Minibinder mutants against a Clostridium perfringens Mrr-like protein

The target is the restriction system protein Mrr-like N-terminal domain-containing protein from Clostridium perfringens.

Target sequence: MSLQDDLLKKINRVRVIKREISIPAKYRSIYRIAQIALILNINGRSNTCSLKKINIIISAIDDDKQENDLLNFLDSKLNNPLIVRYDPAINRALTLAYAEGIVSVNKNGAFKLTDKGITLVNEIKEGNQYFIEDILKLNRIGKRLSENIIAESIKNRGI

Starting binder: MEEEVREIVKGAIIYMSKNLSKDFKVYSQEELDKFSDDELLELNEKLVKFYEKNKEKYKDRFFN

Backbone model:
Amino acid sequence: MSLQDDLLKKINRVRVIKREISIPAKYRSIYRIAQIALILNINGRSNTCSLKKINIIISAIDDDKQENDLLNFLDSKLNNPLIVRYDPAINRALTLAYAEGIVSVNKNGAFKLTDKGITLVNEIKEGNQYFIEDILKLNRIGKRLSENIIAESIKNRGI
Amino acid sequence: MEEEVREIVKGAIIYMSKNLSKDFKVYSQEELDKFSDDELLELNEKLVKFYEKNKEKYKDRFFN
């Protein structure tokens, strides 16, 4: 059984246990790895996103209010700053994804899908109904949240 | 690299080196704190390449 097949089986198992009672942290990290891979593919330029961008988008797909706030920000382009808080759970998922060769890190510190990561995303999109809602939410954001928009939002907050 | 990204990369090296410890030194956080960004990225590449060459020896490690 390939590593990708084993990871996909574990991801599907976590998605089926959506009720989220006492799920071991290991399975939550696997679910987050799938979300991160989808974010890099759908929302990133050249399958690449900064750590800040990953955190902003994860927060938006986990919470309907934060999703609406992000979409309203993108639609109106108001000067309200985006708030970025690094989440240890996302960092753990990225640590595992990087160690398992699903993502790579460039010299600027941005995360990019590897060939393994692209294959995983394609399998999720083609054969896994459990990520349909996440994919719809990510497509609403599309590529409108650019690294430049994030940088400007942070700069405006500091004024 | 941003410091938070450095922490992720160091964590991955520690994780991977523990899983490959029969053949690689297990790195501590304190040791990796002294590495440059380029050294960290090169070390991880070496670990990933070694793992890929030796998959059967380590086939049960992923998310075990």
């Amino acid at each position: 059984m390939s590593l990708q097949d084993d990871l996909l089986k574990k991801i599907n198992r976590v998605r089926v246990i959506k009720r989220e009672i006492s799920i071991p942290a290991k399975y939550r990290s696997i679910y987050r790895i799938a979300q991160i891979a989808l974010i890099l593919n759908i929302n990133g330029r050249s399958n690449t996103c900064s750590l800040k961008k990953i955190n902003i988008i994860i927060s938006a797909i986990d919470d309907d209010k934060q999703e609406n706030d992000l979409l309203n920000f993108l639609d109106s382009k108001l000067n309200n700053p985006l708030i970025v808080r690094y989440d240890p759970a996302i960092n753990r998922a990225l640590t595992l994804a990087y160690a398992e060769g699903i993502v790579s890190v460039n010299k600027n510190g941005a995360f990019k899908l590897t060939d393994k990561g692209i294959t995983l995303v394609n399998e999720i999109k083609e054969g896994n109904q459990y990520f349909i809602e996440d994919i719809l939410k990510l497509n609403r954001i599309g590529k409108r949240l650019s690294e430049n928009i994030i940088a400007e939002s942070i700069k405006n907050r500091g004024i | 690299m941003e410091e938070e990204v450095r922490e992720i990369v160091k964590g991955a090296i520690i994780y991977m080196s523990k899983n490959l410890s029969k053949d690689f030194k297990v790195y501590s956080q304190e040791e990796l704190d002294k590495f440059s960004d380029d050294e960290l990225l090169e070390l991880n590449e070496k670990l990933v390449k070694f793992y890929e060459k030796n998959k059967e020896k380590y086939k049960d490690r992923f998310f075990n």

All structures and outcomes here are computed predictions, untested by experiment.

1. If Glu4Tyr is introduced into the starting binder, our first reference, binding is predicted to weaken greatly. Glu4, in helix 1, lies against target Leu51, Tyr86 and Asn91 and hydrogen-bonds to Asn91. The mutant cannot be placed reliably, perhaps because a rigid ring fits poorly where a flexible polar chain sat.

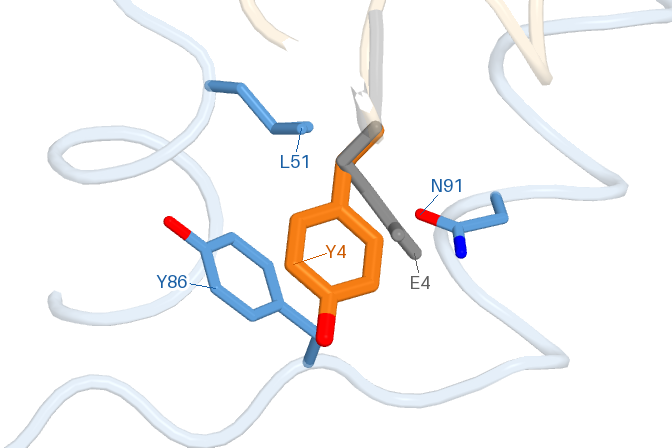
Glu4Tyr beside target Leu51, Tyr86 and Asn91, with the old side chain gray, the new one orange and target residues blue. The close-ups each come from a single predicted structure, whose polar contacts are dashed; the text counts only contacts that most of the models share.

2. In silico, the affinity of Val5Ile+Ile8Val+Leu41Phe falls far below the reference. In helix 1, Val5 and Ile8 share target Leu51 and Phe111, while Leu41 in helix 3 meets target Val105. No dependable complex emerges. All the replacements are hydrophobic, so shape probably matters, though no single mutation can be blamed.

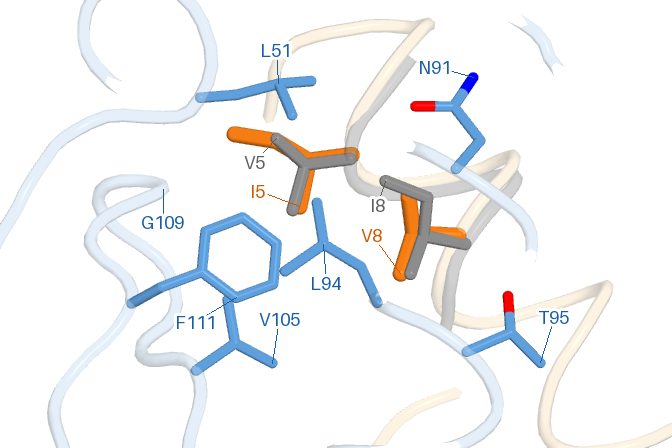
Val5Ile+Ile8Val among target Leu51, Leu94, Thr95 and Phe111.

3. Glu2Tyr is likely detrimental to binding relative to the reference. Glu2, in the N-terminal loop, forms a salt bridge with target Lys52 and a hydrogen bond with target Tyr86. Tyrosine only grazes Lys52, and binder Met1 leaves target Gly109. Losing the charge pair plausibly loosens this end.

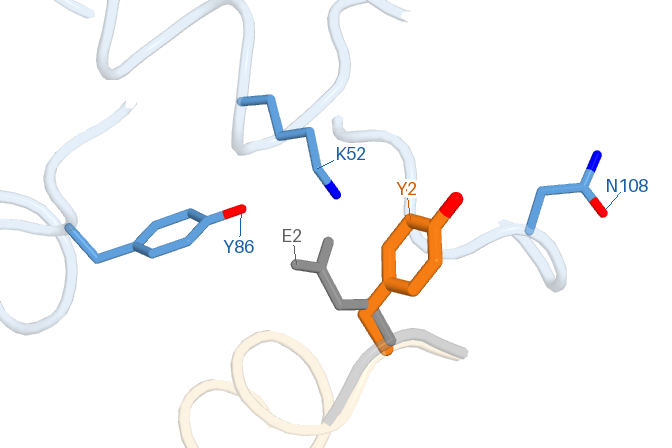
Glu2Tyr near target Lys52, Tyr86 and Asn108.

4. If Met1Asp+Glu4Met+Ala12Leu is introduced, predicted binding weakens sharply. In the reference, Met1 touches target Gly109, Glu4 hydrogen-bonds to target Asn91, and Ala12 in helix 1 nestles against target Thr95, Tyr98 and Ala99. The mutant's placement is uncertain. Leucine may crowd the alanine's site, and methionine cannot replace glutamate's hydrogen bond, but these effects are not separated.

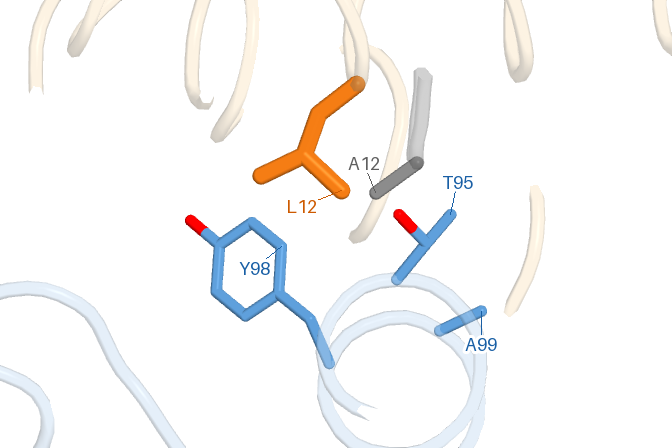
Ala12Leu beside target Thr95, Tyr98 and Ala99.

5. The computed affinity of Glu2Phe declines relative to the reference. No trustworthy binding mode appears. Phenylalanine can neither pair with target Lys52 nor hydrogen-bond to target Tyr86 as Glu2 does, again suggesting that this site prefers a carboxylate to a ring.

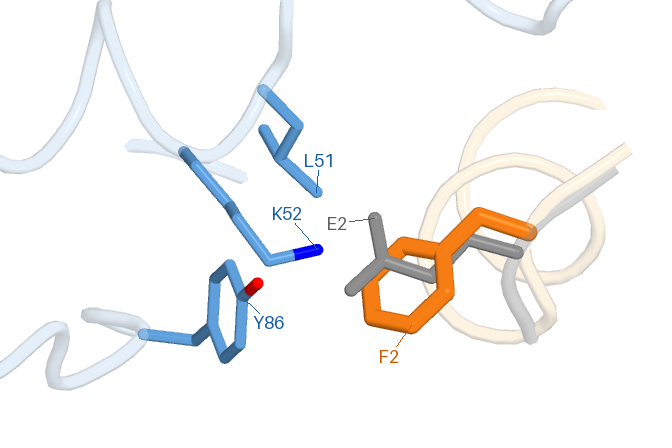
Glu2Phe with target Leu51, Lys52 and Tyr86.

6. Ile8Tyr is predicted to be detrimental to binding. Ile8 sits among target Leu51, Asn91, Leu94, Thr95 and Phe111. Tyrosine gives up Leu51 and hydrogen-bonds to the side chain and backbone of Thr95. The binder shifts: its Glu4 gains a salt bridge with target Lys52, but its Met1 and Glu2 lose target Gly109 and Tyr86, respectively. Accommodating the ring apparently costs more than the new bonds return.

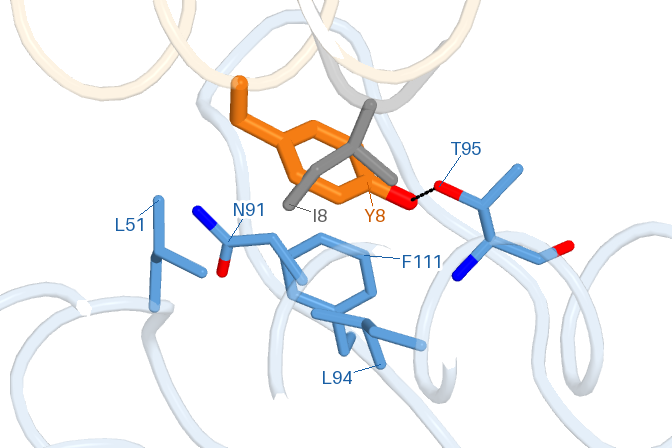
Ile8Tyr among target Leu51, Asn91, Leu94, Thr95 and Phe111.

7. With Glu2Arg+Phe62Tyr in the binder, binding is expected to weaken. Arg2 keeps the hydrogen bond to target Tyr86 but puts a positive charge beside target Lys52. In the C-terminal loop, Phe62 rests on target Leu3, Leu7 and Glu100, whereas Tyr62 finds no lasting partner. Binder Glu4 also loses its hydrogen bond. Charge repulsion, lost tail packing or both could be responsible.

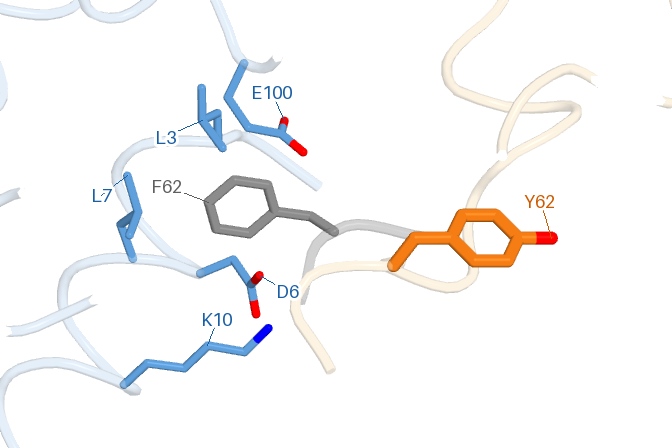
Phe62Tyr near target Leu3, Leu7, Lys10 and Glu100.

8. In silico, the affinity of Ala12Ser+Arg61Leu improves greatly over the reference. Ser12 stays against target Tyr98 and trades packing on Thr95 and Ala99 for a hydrogen bond to the Ala99 backbone. In the tail, Arg61 has no stable contact, while Leu61 brushes target Glu100. A small hydroxyl satisfying a backbone group is an attractive explanation, but neither mutation is tested alone. This mutant becomes the reference.

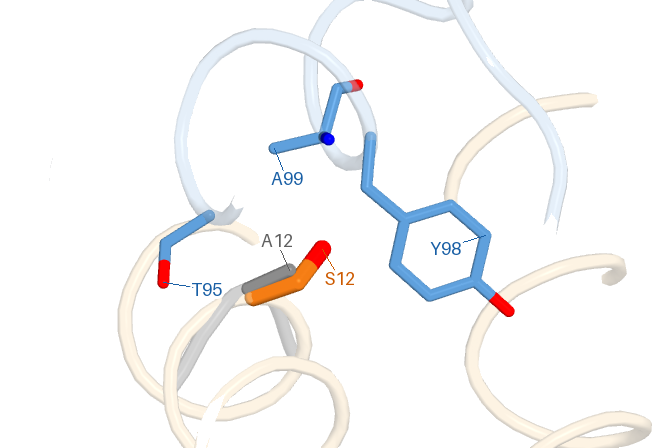
Ala12Ser beside target Thr95, Tyr98 and Ala99.

9. Met16Leu+Lys59Pro+Asp60Ser is likely beneficial for binding. Leu16, in helix 1, keeps methionine's contact with target Ala99. Pro59, like lysine, has no regular partner, and Ser60 newly skims target Leu3 and Glu100. Binder Tyr51 gains packing against target Glu100, and binder Phe63 against target Leu3. Proline may stiffen the loop, and removing aspartate may ease repulsion near Glu100. All three mutations are carried forward.

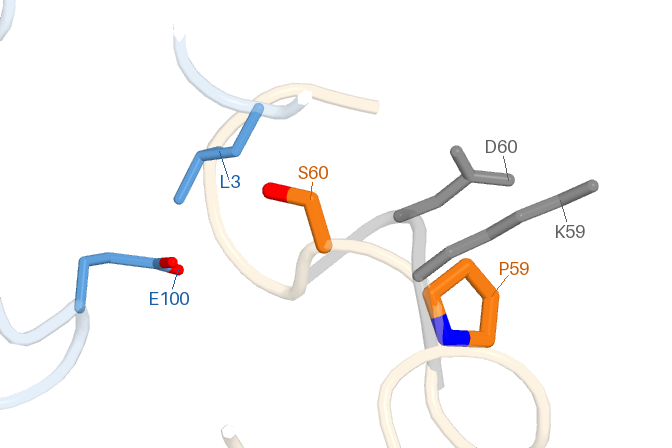
Lys59Pro+Asp60Ser with target Leu3 and Glu100.

10. If Ile8Ala+Leu41Glu is introduced, modelled binding becomes much weaker. Ile8 fills the patch around target Leu51, Leu94 and Phe111, and Leu41 lies against target Val105 and Lys107. The mutant finds no convincing position. Alanine probably leaves a hollow, and glutamate may suit Val105 poorly despite the nearby lysine.

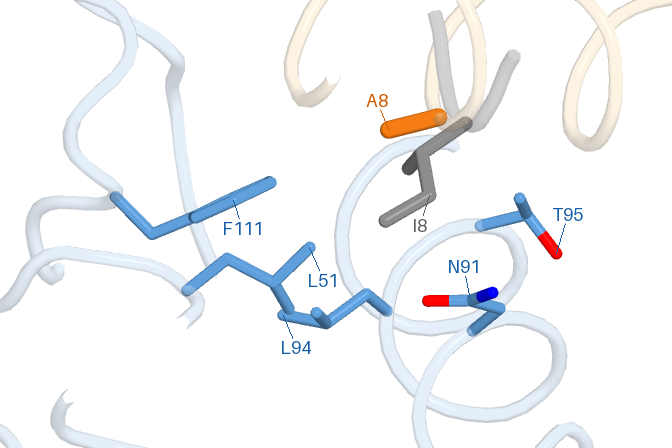
Ile8Ala among target Leu51, Leu94, Thr95 and Phe111.

11. The computed affinity of Leu16Val+Asp38Asn drops below the reference. Val16 still meets target Ala99, and residue 38 in helix 3 only grazes target Lys107 either way. Elsewhere, binder Leu41, Tyr51 and Phe63 lose their packing with target Lys107, Glu100 and Leu3, respectively. The local contacts do not explain this, though valine's lower helix propensity may contribute.

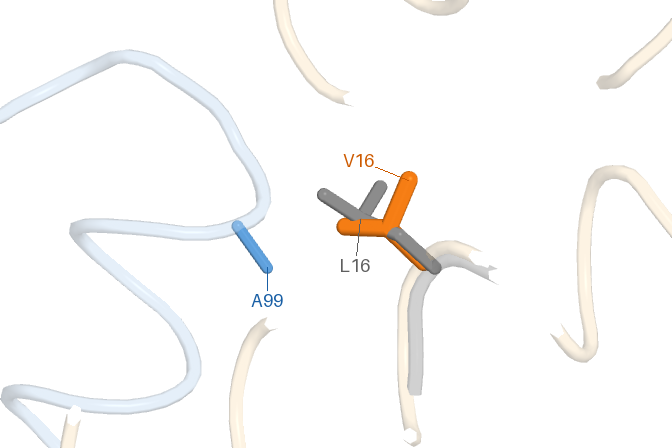
Leu16Val beside target Ala99.

12. Asn64Pro is likely neutral for binding. The binder's terminal residue exchanges a backbone hydrogen bond to target Lys26 for packing against target Asp6. Binder Phe62 and Phe63 also lose backbone bonds to target Lys26 and Lys10, suggesting that the tail has alternative arrangements of similar worth. The reference keeps Asn64.

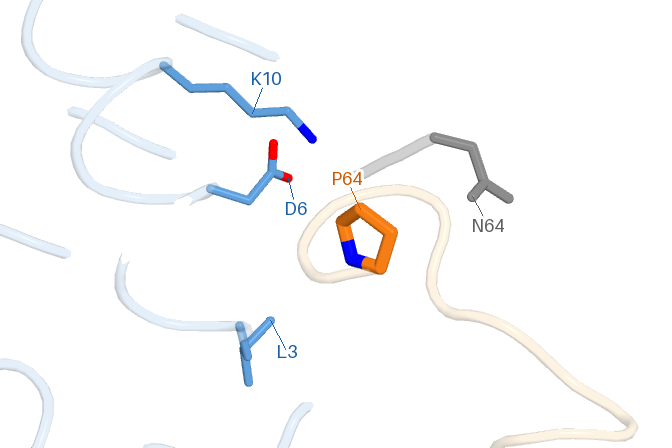
Asn64Pro near target Leu3, Asp6 and Lys10, with the old binder laid onto the new pose.

13. If Glu4Trp+Ser12Gln is introduced, binding is predicted to weaken severely. The mutations replace the side chains that hydrogen-bond to target Asn91 and the Ala99 backbone, and no reliable complex results. Both replacements are larger, so either might keep helix 1 from seating.

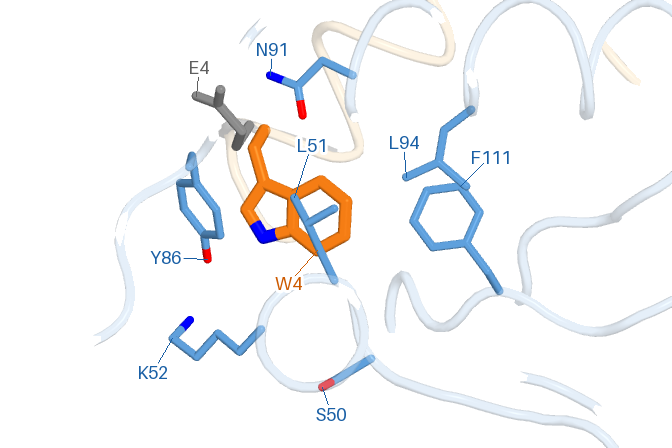
Glu4Trp near target Leu51, Tyr86 and Asn91, with the mutant laid onto the earlier design's pose.

14. In silico, the affinity of Phe62Leu improves over the reference. By now Phe62 lies against target Ser29, Ile30, Ile33, Leu96 and Glu100, with a backbone hydrogen bond to Lys26. Leucine retains Ile30, Leu96 and Glu100 and packs against Lys26 instead of bonding to it. Binder Phe63 loses target Leu3, and binder Asn64 its bond to Lys26. These contacts do not readily explain the gain, but a smaller hydrophobe may fit more easily. This mutant becomes the reference.

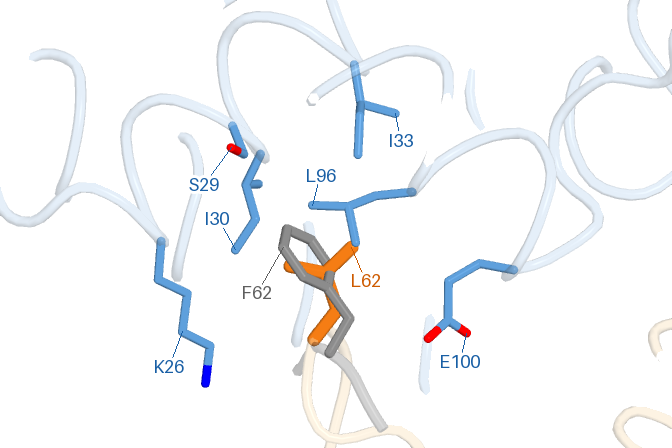
Phe62Leu among target Lys26, Ile30, Ile33, Leu96 and Glu100.

15. Glu4Gln+Gly11Glu+Tyr15Leu, all in helix 1, is predicted to be neutral for binding. Gln4 keeps only target Tyr86. Glu11 hydrogen-bonds to target Thr95, which glycine scarcely reaches, and Leu15 loosens tyrosine's hold on target Leu96 and Ala99. Binder Leu61 gains target Ala99 and Glu100, while binder Leu62 loses target Lys26 and Ile30. Gains may offset losses, and the reference stays unchanged.

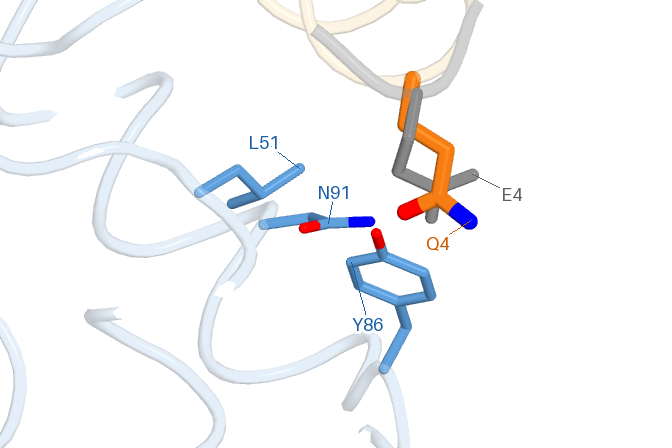
Glu4Gln beside target Leu51, Tyr86 and Asn91.

16. With Phe63Ile in the binder, binding is expected to weaken. Phe63 rests against target Leu7, Glu100 and Ile102, whereas isoleucine moves to target Asp6 and Lys10, making a backbone hydrogen bond to the latter. Binder Leu62 gains target Leu7 but leaves Lys26 and Ile30. The ring may hold the tail in a more favorable register, and Phe63 is retained.

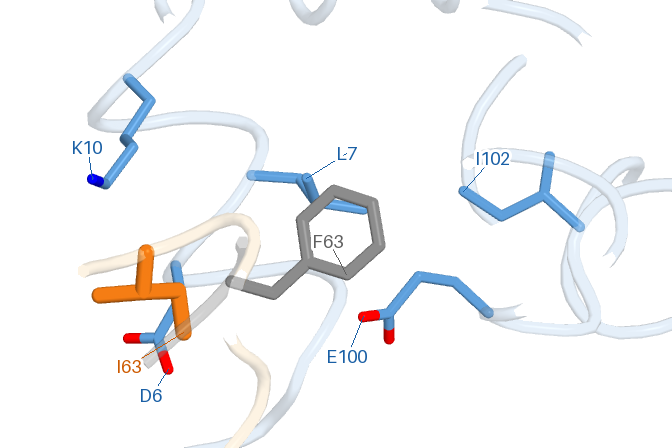
Phe63Ile with target Asp6, Leu7, Lys10, Glu100 and Ile102.

The best design is mutant 14, which carries Ala12Ser+Met16Leu+Lys59Pro+Asp60Ser+Arg61Leu+Phe62Leu and is predicted to bind far better than the start.

Final binder: MEEEVREIVKGSIIYLSKNLSKDFKVYSQEELDKFSDDELLELNEKLVKFYEKNKEKYPSLLFN

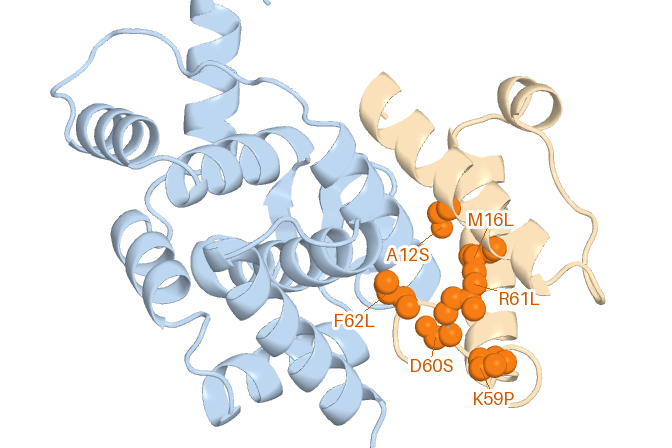
The final complex, with the target pale blue, the binder pale orange and side chains that differ from the start as orange spheres.

The predictions favor a binder whose helix 1 fits closely against the target. Binder Val5 and Ile8 cover target Leu51 and Phe111, supported by binder Leu41 on target Val105, and branched aliphatic side chains of these sizes appear to suit all three positions. Binder Glu2 supplies a negative charge for target Lys52, and binder Glu4 a hydrogen bond for target Asn91, although glutamine is tolerated at 4 in one combination. Position 12 appears to need a small residue, with serine able to reach the backbone of target Ala99.

In the binder's tail, the predictions favor leucine over phenylalanine at 62, against target Ile30 and Leu96, and phenylalanine over isoleucine at 63, against target Leu7 and Ile102. Binder Ser12 with Leu61, and Leu16 with Pro59 and Ser60, are supported only as groups. The predictions disfavor aromatic rings at binder positions 2, 4 and 8. Less certainly, because the evidence comes from combined mutations, they also disfavor a positive charge at 2, a smaller side chain at 8 and bulk at 12.